# Changing an antibody Fv against FosB

FosB is a metallothiol transferase from Staphylococcus epidermidis that inactivates the antibiotic fosfomycin. The site studied here was a mostly helical surface, with acidic side chains around two tryptophans.

Target sequence: MIKGINHITYSVSNIAKSIEFYRDILGADILVEGETSAYFNLGGIWLALNEEKNIPRSEIKYSYTHIAFTISDNDFEDWYIWLKENEVNILEGRDRDIRDKKSIYFTDLDGHKLELHTGSLEDRLSYYKEAKPHMNFYI

Starting Fv: VH: QVQLVQSGAEVKKPGASVKVSCKASGYTFTVGSIHWVRQAPGQGLEWMGYIAPSSGDTKYNEKFKGKATMTSDTSASTAYMELSSLRSDDTAVYYCARYQPGRFVLGYWGQGTTVTVSS VL: DIVMTQSPSTLSASVGDRVTITCKASQSINSKLAWYQQKPGKAPKLLISDASSLESGVPSRFSGSGSGTEFTLTISSLQPDDFATYFCQQTSSDPSTFGQGTKLEIK

In silico complex, binder last:
């Protein structure tokens, strides 16, 4: 049986700059620092960074693929201002109903898409069961 | 880790000025802001304002506008607060402090600088 | 400005006691409240953020609760190291403001 997410690994172009981003902007706890790698605790998840300087990265822009982390609704505006003041690349969001809850979509230095989200799966299911009855619900 | 080391105690006469320094290490100095907090003898804490080293932008508690001037030197990773036209009621301990990333609360504090104003 | 009012101003207690310190805000601050411990001659130390989130390295005998306008800091079994002054701070509105402090003294 799969018991959960073990870790997430990101390929980064500059380990020192990526450490600054995850540690100082996102507040990740650095656990291990190597010459070309680093391990963090970010929101209870083991995040690994591995430096790869000379690979193509342009295709990452075309994918909706992202990771979402939970923040409290009370902190949403503080996070938005913080990310904006630190010149983080904040992406335009999708059209949202108030029941979708709030999100900030952004990228790290290499274009990995990240989300800070105020809602839960339960919030989303409650909304969709009412608003999108054409979907199949198994919960 | 994150350290904020402040300049030493100062004794000044009324009407003088003083400039307190706060040297930061263990993080990217241009991320976030340096806050200043005052504590008069036997009293509570007062938030004075902050400076954002990346832009030089400041925000002051209205009570301290015209009294305090906050600056920074990014090349030295150092924030400064200057107090002008000192009076005896400016006698206090002055702290620099920094938000803990992602928590938006003052998680890192300097050791404090005692400023004494006496005739 | 949001006025933060702590009670009591001074509290005498013995090792092993359960103590409660209250902080009231003059208007709703949701959960944007921090608790600090300060020992003589030292900088404040952050204990609790977001009303109830315990900071790393803070003993589990410390807890925070409340929302809106009323908040409490509780120490479940007082230890010798806990005799200090405690401050609350609201971070909801500028200027950020502190309570006047509660001095916790050994009985």

All structures and effects on binding described here came from prediction, and none was measured in a laboratory. Numbering runs sequentially along each chain, without an antibody scheme. The starting Fv served as the first running best.

## Heavy-chain T28→K and light-chain K32→L

Heavy-chain T28 hydrogen-bonded to target D24, while light-chain K32 contacted target N74 and formed salt bridges with D75 and D78. With both changed, the modelled interface deteriorated sharply, and the Fv could not be placed reliably. Leucine cannot form salt bridges, a likely cost, although either change could have been responsible.

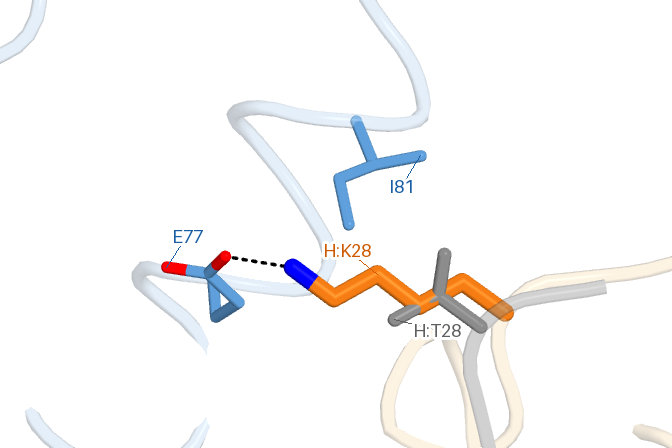
Heavy-chain T28→K near target E77 and I81, with the old binder laid onto the new pose (old side chain gray, new orange, target blue). Each close-up shows one of several predicted models, with close polar atoms joined by dashes; the text counts only contacts that most of the models share.

## Heavy-chain L106→F and light-chain S31→N

Heavy-chain L106 had no consistent target contact, and light-chain S31 hydrogen-bonded to target N74. The modelled interface held level, so neither change was kept. Asparagine preserved the bond and phenylalanine found no lasting partner, which may explain the tolerance.

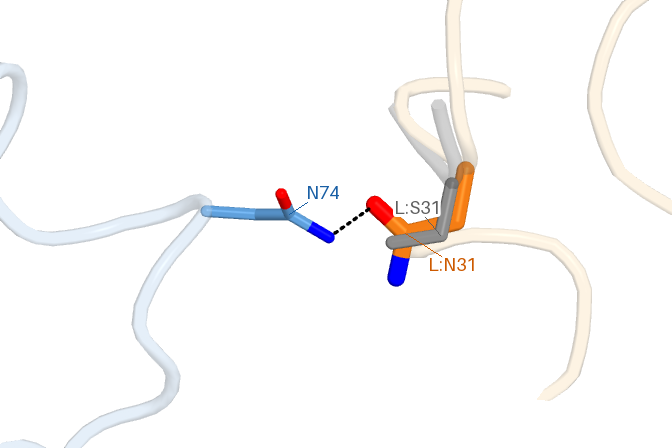
Light-chain S31→N beside target N74.

## Heavy-chain T28→W and light-chain S31→H

Rings replaced two small hydroxyl residues that had bonded to target D24 and N74, respectively. The modelled interface deteriorated greatly, leaving no trustworthy pose. Bulk may have disrupted these polar contacts, but the two effects could not be separated.

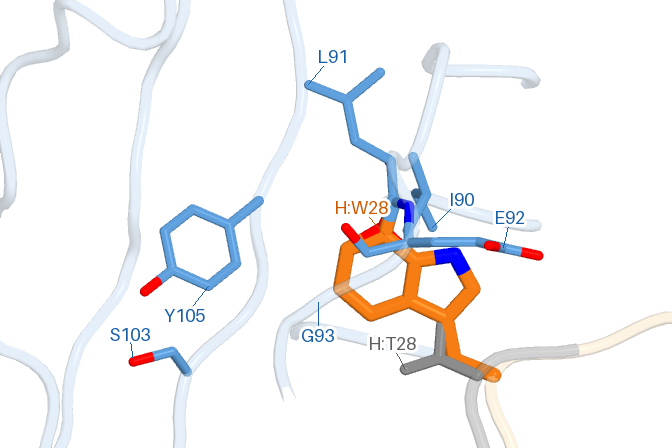
Heavy-chain T28→W near target I90, L91 and E92, with the old binder superimposed on the new pose.

## Light-chain K32→Y

This design changed only the lysine that reached target N74, D75 and D78. A large deterioration of the modelled interface followed, and the docking became uncertain. Neutral tyrosine probably could not substitute for a flexible, positive side chain between two carboxylates.

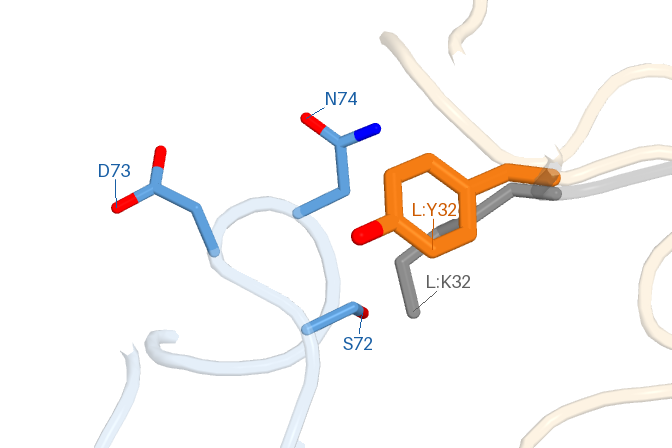
Light-chain K32→Y near target S72, D73 and N74, with the old binder overlaid on the new pose.

## Heavy-chain Y27→F, G102→I and F104→Y

Heavy-chain Y27 grazed target R23 and D24, G102 grazed target W79, and F104 lay against target D78, W79 and W82. The modelled interface deteriorated severely, with no dependable contacts to inspect. Isoleucine might have strained CDR-H3, or the added hydroxyl might have fitted poorly, but neither was tested alone.

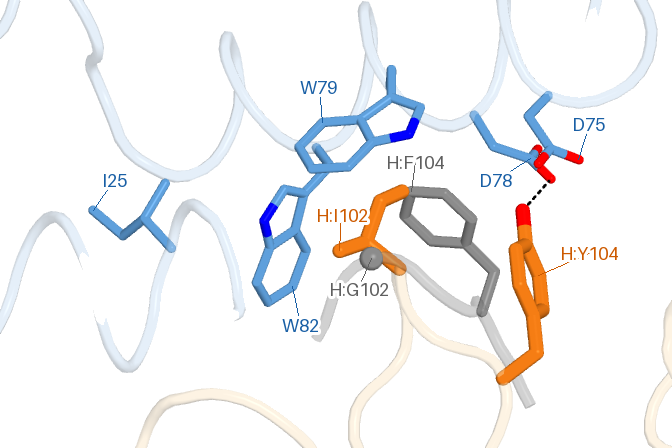
Heavy-chain F104→Y and G102→I among target I25, D75, D78, W79 and W82.

## Heavy-chain A52→I and F104→L

Heavy-chain A52 lacked a regular partner, whereas F104 touched target D78 and both tryptophans. The modelled interface fared about the same, and the starting Fv remained the running best. Isoleucine made no stable contact and leucine retained only target D78. New packing of heavy-chain P101 against target G27 and W82 may have compensated.

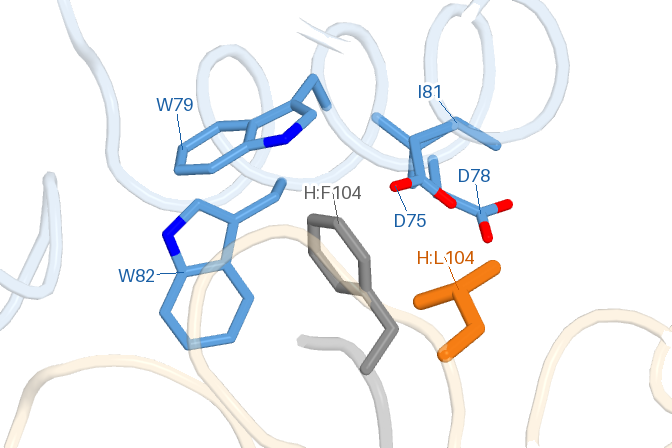
Heavy-chain F104→L with target D78, W79, I81 and W82.

## Heavy-chain G32→S

The backbone of this glycine hydrogen-bonded to target N86. With serine, the modelled interface probably deteriorated, and the change was dropped. Serine rested against target W82 and heavy-chain V31 took over the N86 bond, while heavy-chain T28 switched from target D24 to E20. Even a small side chain seemed to shift CDR-H1.

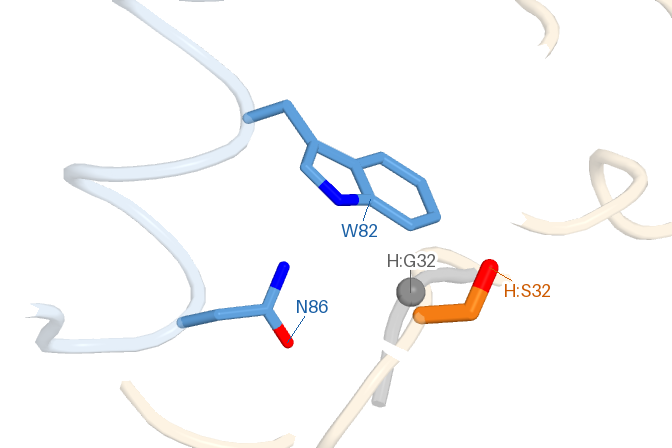
Heavy-chain G32→S beside target W82 and N86.

## Heavy-chain T28→H

Threonine had bonded to target D24 through both backbone and side chain. Histidine left the modelled interface roughly as good as before and was not retained. It lay against target E20, and heavy-chain Y50 and A52 met target E85, perhaps offsetting the bonds lost to target D24 and N74.

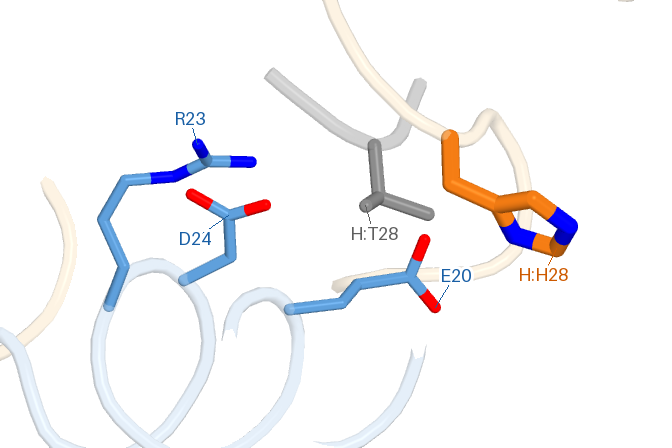
Heavy-chain T28→H with target E20, R23 and D24.

## Light-chain S96→W

This CDR-L3 serine made no persistent contact with FosB. The modelled interface improved with tryptophan, and the design became the running best. Tryptophan made no persistent contact either, but heavy-chain Y99 and P101 now packed against target W82, and heavy-chain F104 reached target D75. The benefit was probably indirect, with the large ring supporting CDR-H3.

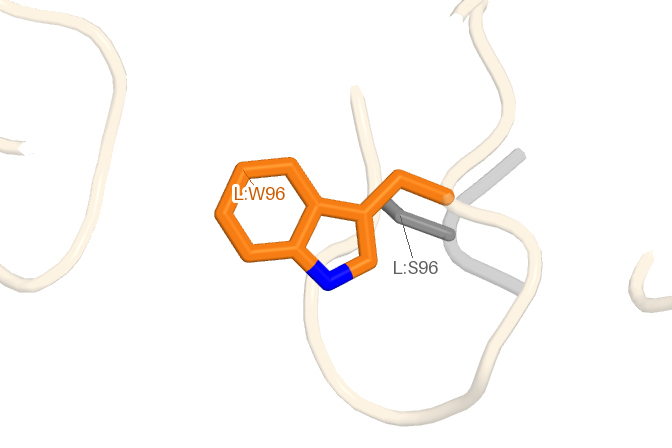
Light-chain S96→W, with no target residue near enough to draw.

## Heavy-chain F104→L and light-chain S31→T

Heavy-chain F104 now covered target D75, D78, W79 and W82, and light-chain S31 still bonded to target N74. Replacing both made the modelled interface deteriorate drastically, and no reliable pose emerged. Leucine had been tolerated earlier, so the cause may have been the branched threonine, the pairing or the new background.

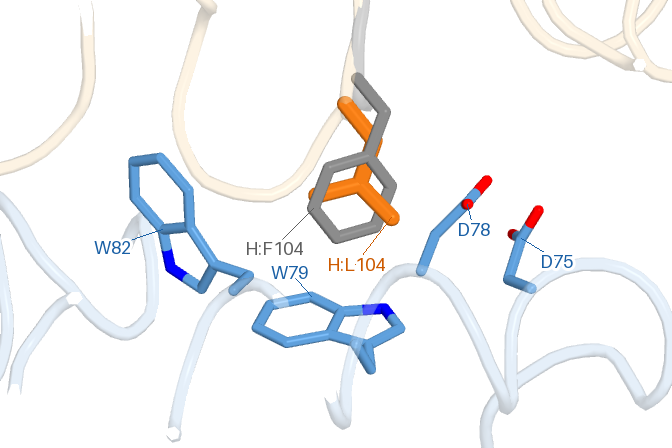
Heavy-chain F104→L near target D75, D78, W79 and W82.

## Heavy-chain Y99→R and light-chain N30→S

Heavy-chain Y99 leaned on target W82, and light-chain N30 only brushed target N74. The modelled interface neither improved nor deteriorated appreciably, so the running best stood. Arginine formed a salt bridge with target E85, and serine bonded to N74. These polar gains may merely have balanced the lost aromatic packing.

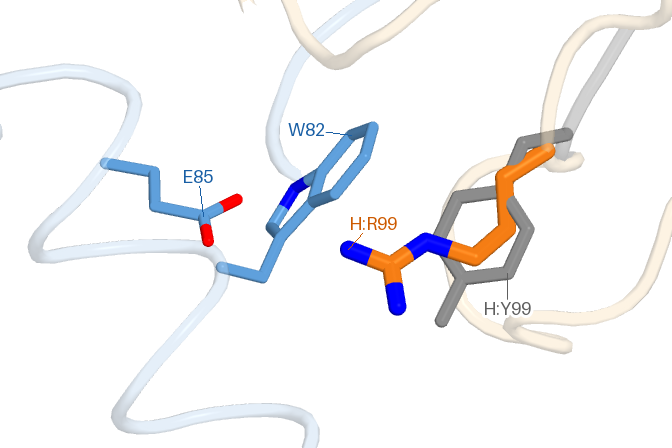
Heavy-chain Y99→R beside target W82 and E85.

## Heavy-chain Y27→N

This tyrosine made only glancing contact with target R23 and D24. There was little net effect on the modelled interface, and the change was set aside. Asparagine touched the same pair just as lightly, suggesting that the ring was dispensable.

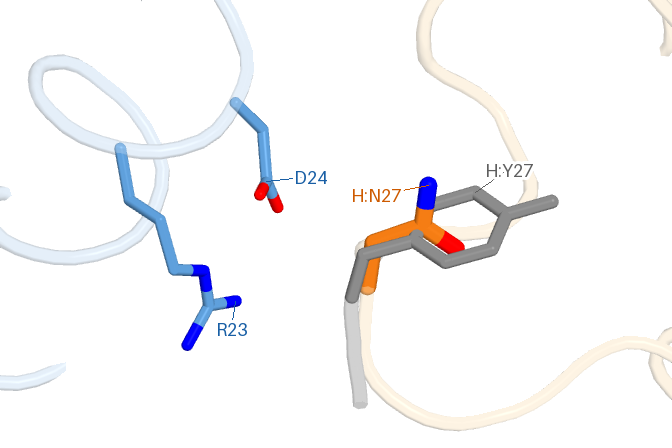
Heavy-chain Y27→N next to target R23 and D24.

## Heavy-chain F104→L and V105→Y

Heavy-chain F104 lay across target D75, D78, W79 and W82, while its neighbor V105 had no regular contact. The modelled interface improved slightly, and both changes joined the running best. Leucine packed against target D78, I81 and W82 and made a backbone hydrogen bond to D78, which tyrosine just reached. Since leucine had brought no gain in two other combinations, tyrosine may have helped seat the loop.

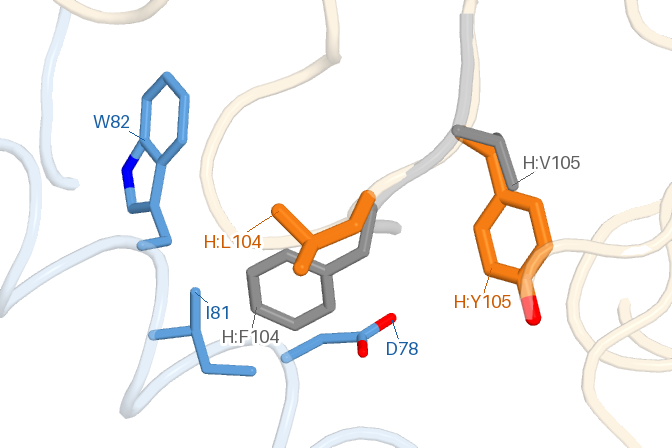
Heavy-chain F104→L and V105→Y with target D78, I81 and W82, the old binder overlaid on the new pose.

## Heavy-chain T28→S and R103→N

In the running best, heavy-chain T28 touched target E20 and bonded twice to D24, and heavy-chain R103 formed a salt bridge with target D75. The modelled interface deteriorated in this design. Serine bonded to E20 but kept only the backbone bond to D24, while asparagine merely skimmed target D78. Losing a positive charge on this acidic patch was a plausible cause, though not an isolated one.

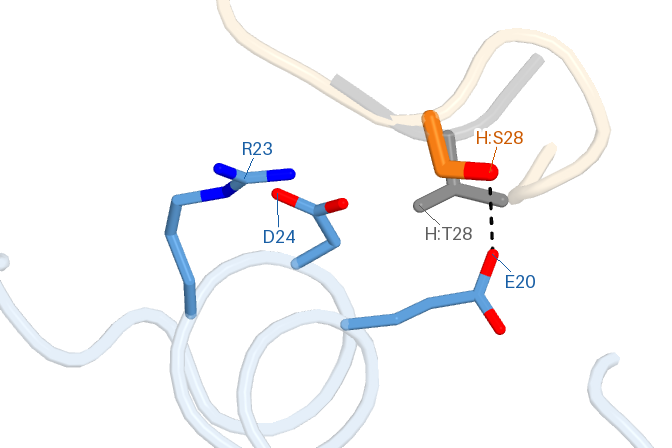
Heavy-chain T28→S among target E20, R23 and D24.

## Heavy-chain G26→D and light-chain K32→R

Heavy-chain G26 lightly touched target R23 and D24, and light-chain K32 paired with target D78. The modelled interface deteriorated steeply, leaving the Fv without a convincing placement. Aspartate may have been repelled by D24 or strained the backbone, or the broader arginine may have fitted badly despite its conserved charge.

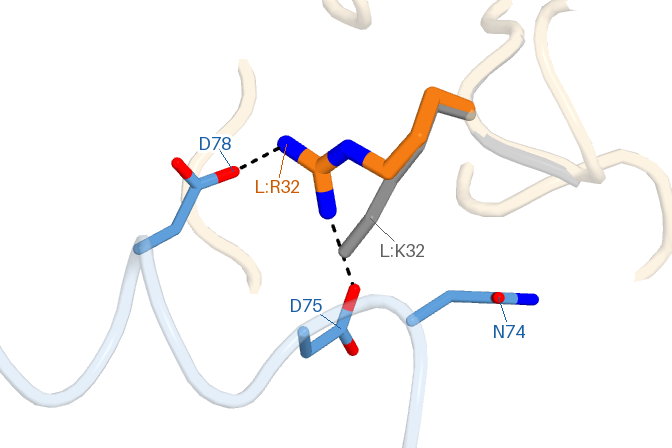
Light-chain K32→R near target N74, D75 and D78, with the old binder superimposed on the new pose.

## Heavy-chain A52→L and Q100→G, and light-chain D94→L

Heavy-chain Q100 grazed target W82, and the other two residues had no consistent partner on FosB. Here the modelled interface improved, giving a new running best. Heavy-chain L52 packed against target E85, while glycine still grazed W82 and light-chain L94 remained unengaged. Heavy-chain Y99 regained target W82 and bonded to E85, and heavy-chain P101 reached target I25. Added packing, a more flexible CDR-H3 and less negative charge could each have contributed.

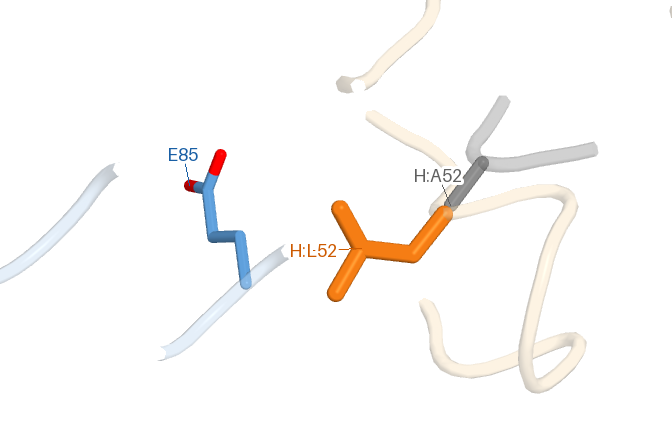
Heavy-chain A52→L beside target E85.

## The resulting Fv

That design was the best overall, with a modelled interface greatly improved over the start and a confidently predicted pose. It carried heavy-chain A52→L, Q100→G, F104→L and V105→Y, plus light-chain D94→L and S96→W.

Final Fv: VH: QVQLVQSGAEVKKPGASVKVSCKASGYTFTVGSIHWVRQAPGQGLEWMGYILPSSGDTKYNEKFKGKATMTSDTSASTAYMELSSLRSDDTAVYYCARYGPGRLYLGYWGQGTTVTVSS VL: DIVMTQSPSTLSASVGDRVTITCKASQSINSKLAWYQQKPGKAPKLLISDASSLESGVPSRFSGSGSGTEFTLTISSLQPDDFATYFCQQTSSLPWTFGQGTKLEIK

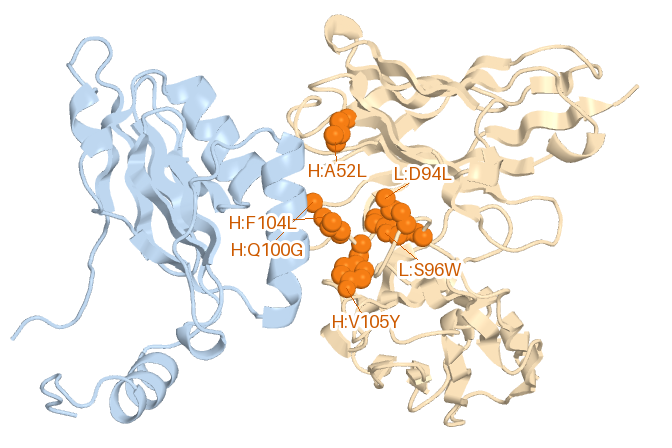
The final complex, with FosB pale blue, the Fv pale orange and the changed side chains as orange spheres.

## What the predictions favored

The predictions favored nonpolar packing around target W82, supplied by heavy-chain V31, Y99, P101 and L104. Beside it, they favored positive side chains facing the acids: light-chain K32 at target D78 and heavy-chain R103 at target D75. Heavy-chain T28 offered a small hydroxyl to target D24, and heavy-chain G32 a backbone bond to target N86. Heavy-chain L52 and Y99 met target E85, and tryptophan at light-chain position 96 helped without steady contact of its own.

The clearest change to avoid was light-chain K32→Y, and every other design that replaced this lysine also fared badly. Heavy-chain G32→S was probably unfavorable. Lysine or tryptophan at heavy-chain position 28, and loss of the heavy-chain R103 charge, were suspect but tested only in combinations. At heavy-chain position 104, the predictions favored a hydrophobic side chain, with leucine coming out ahead only alongside heavy-chain Y105.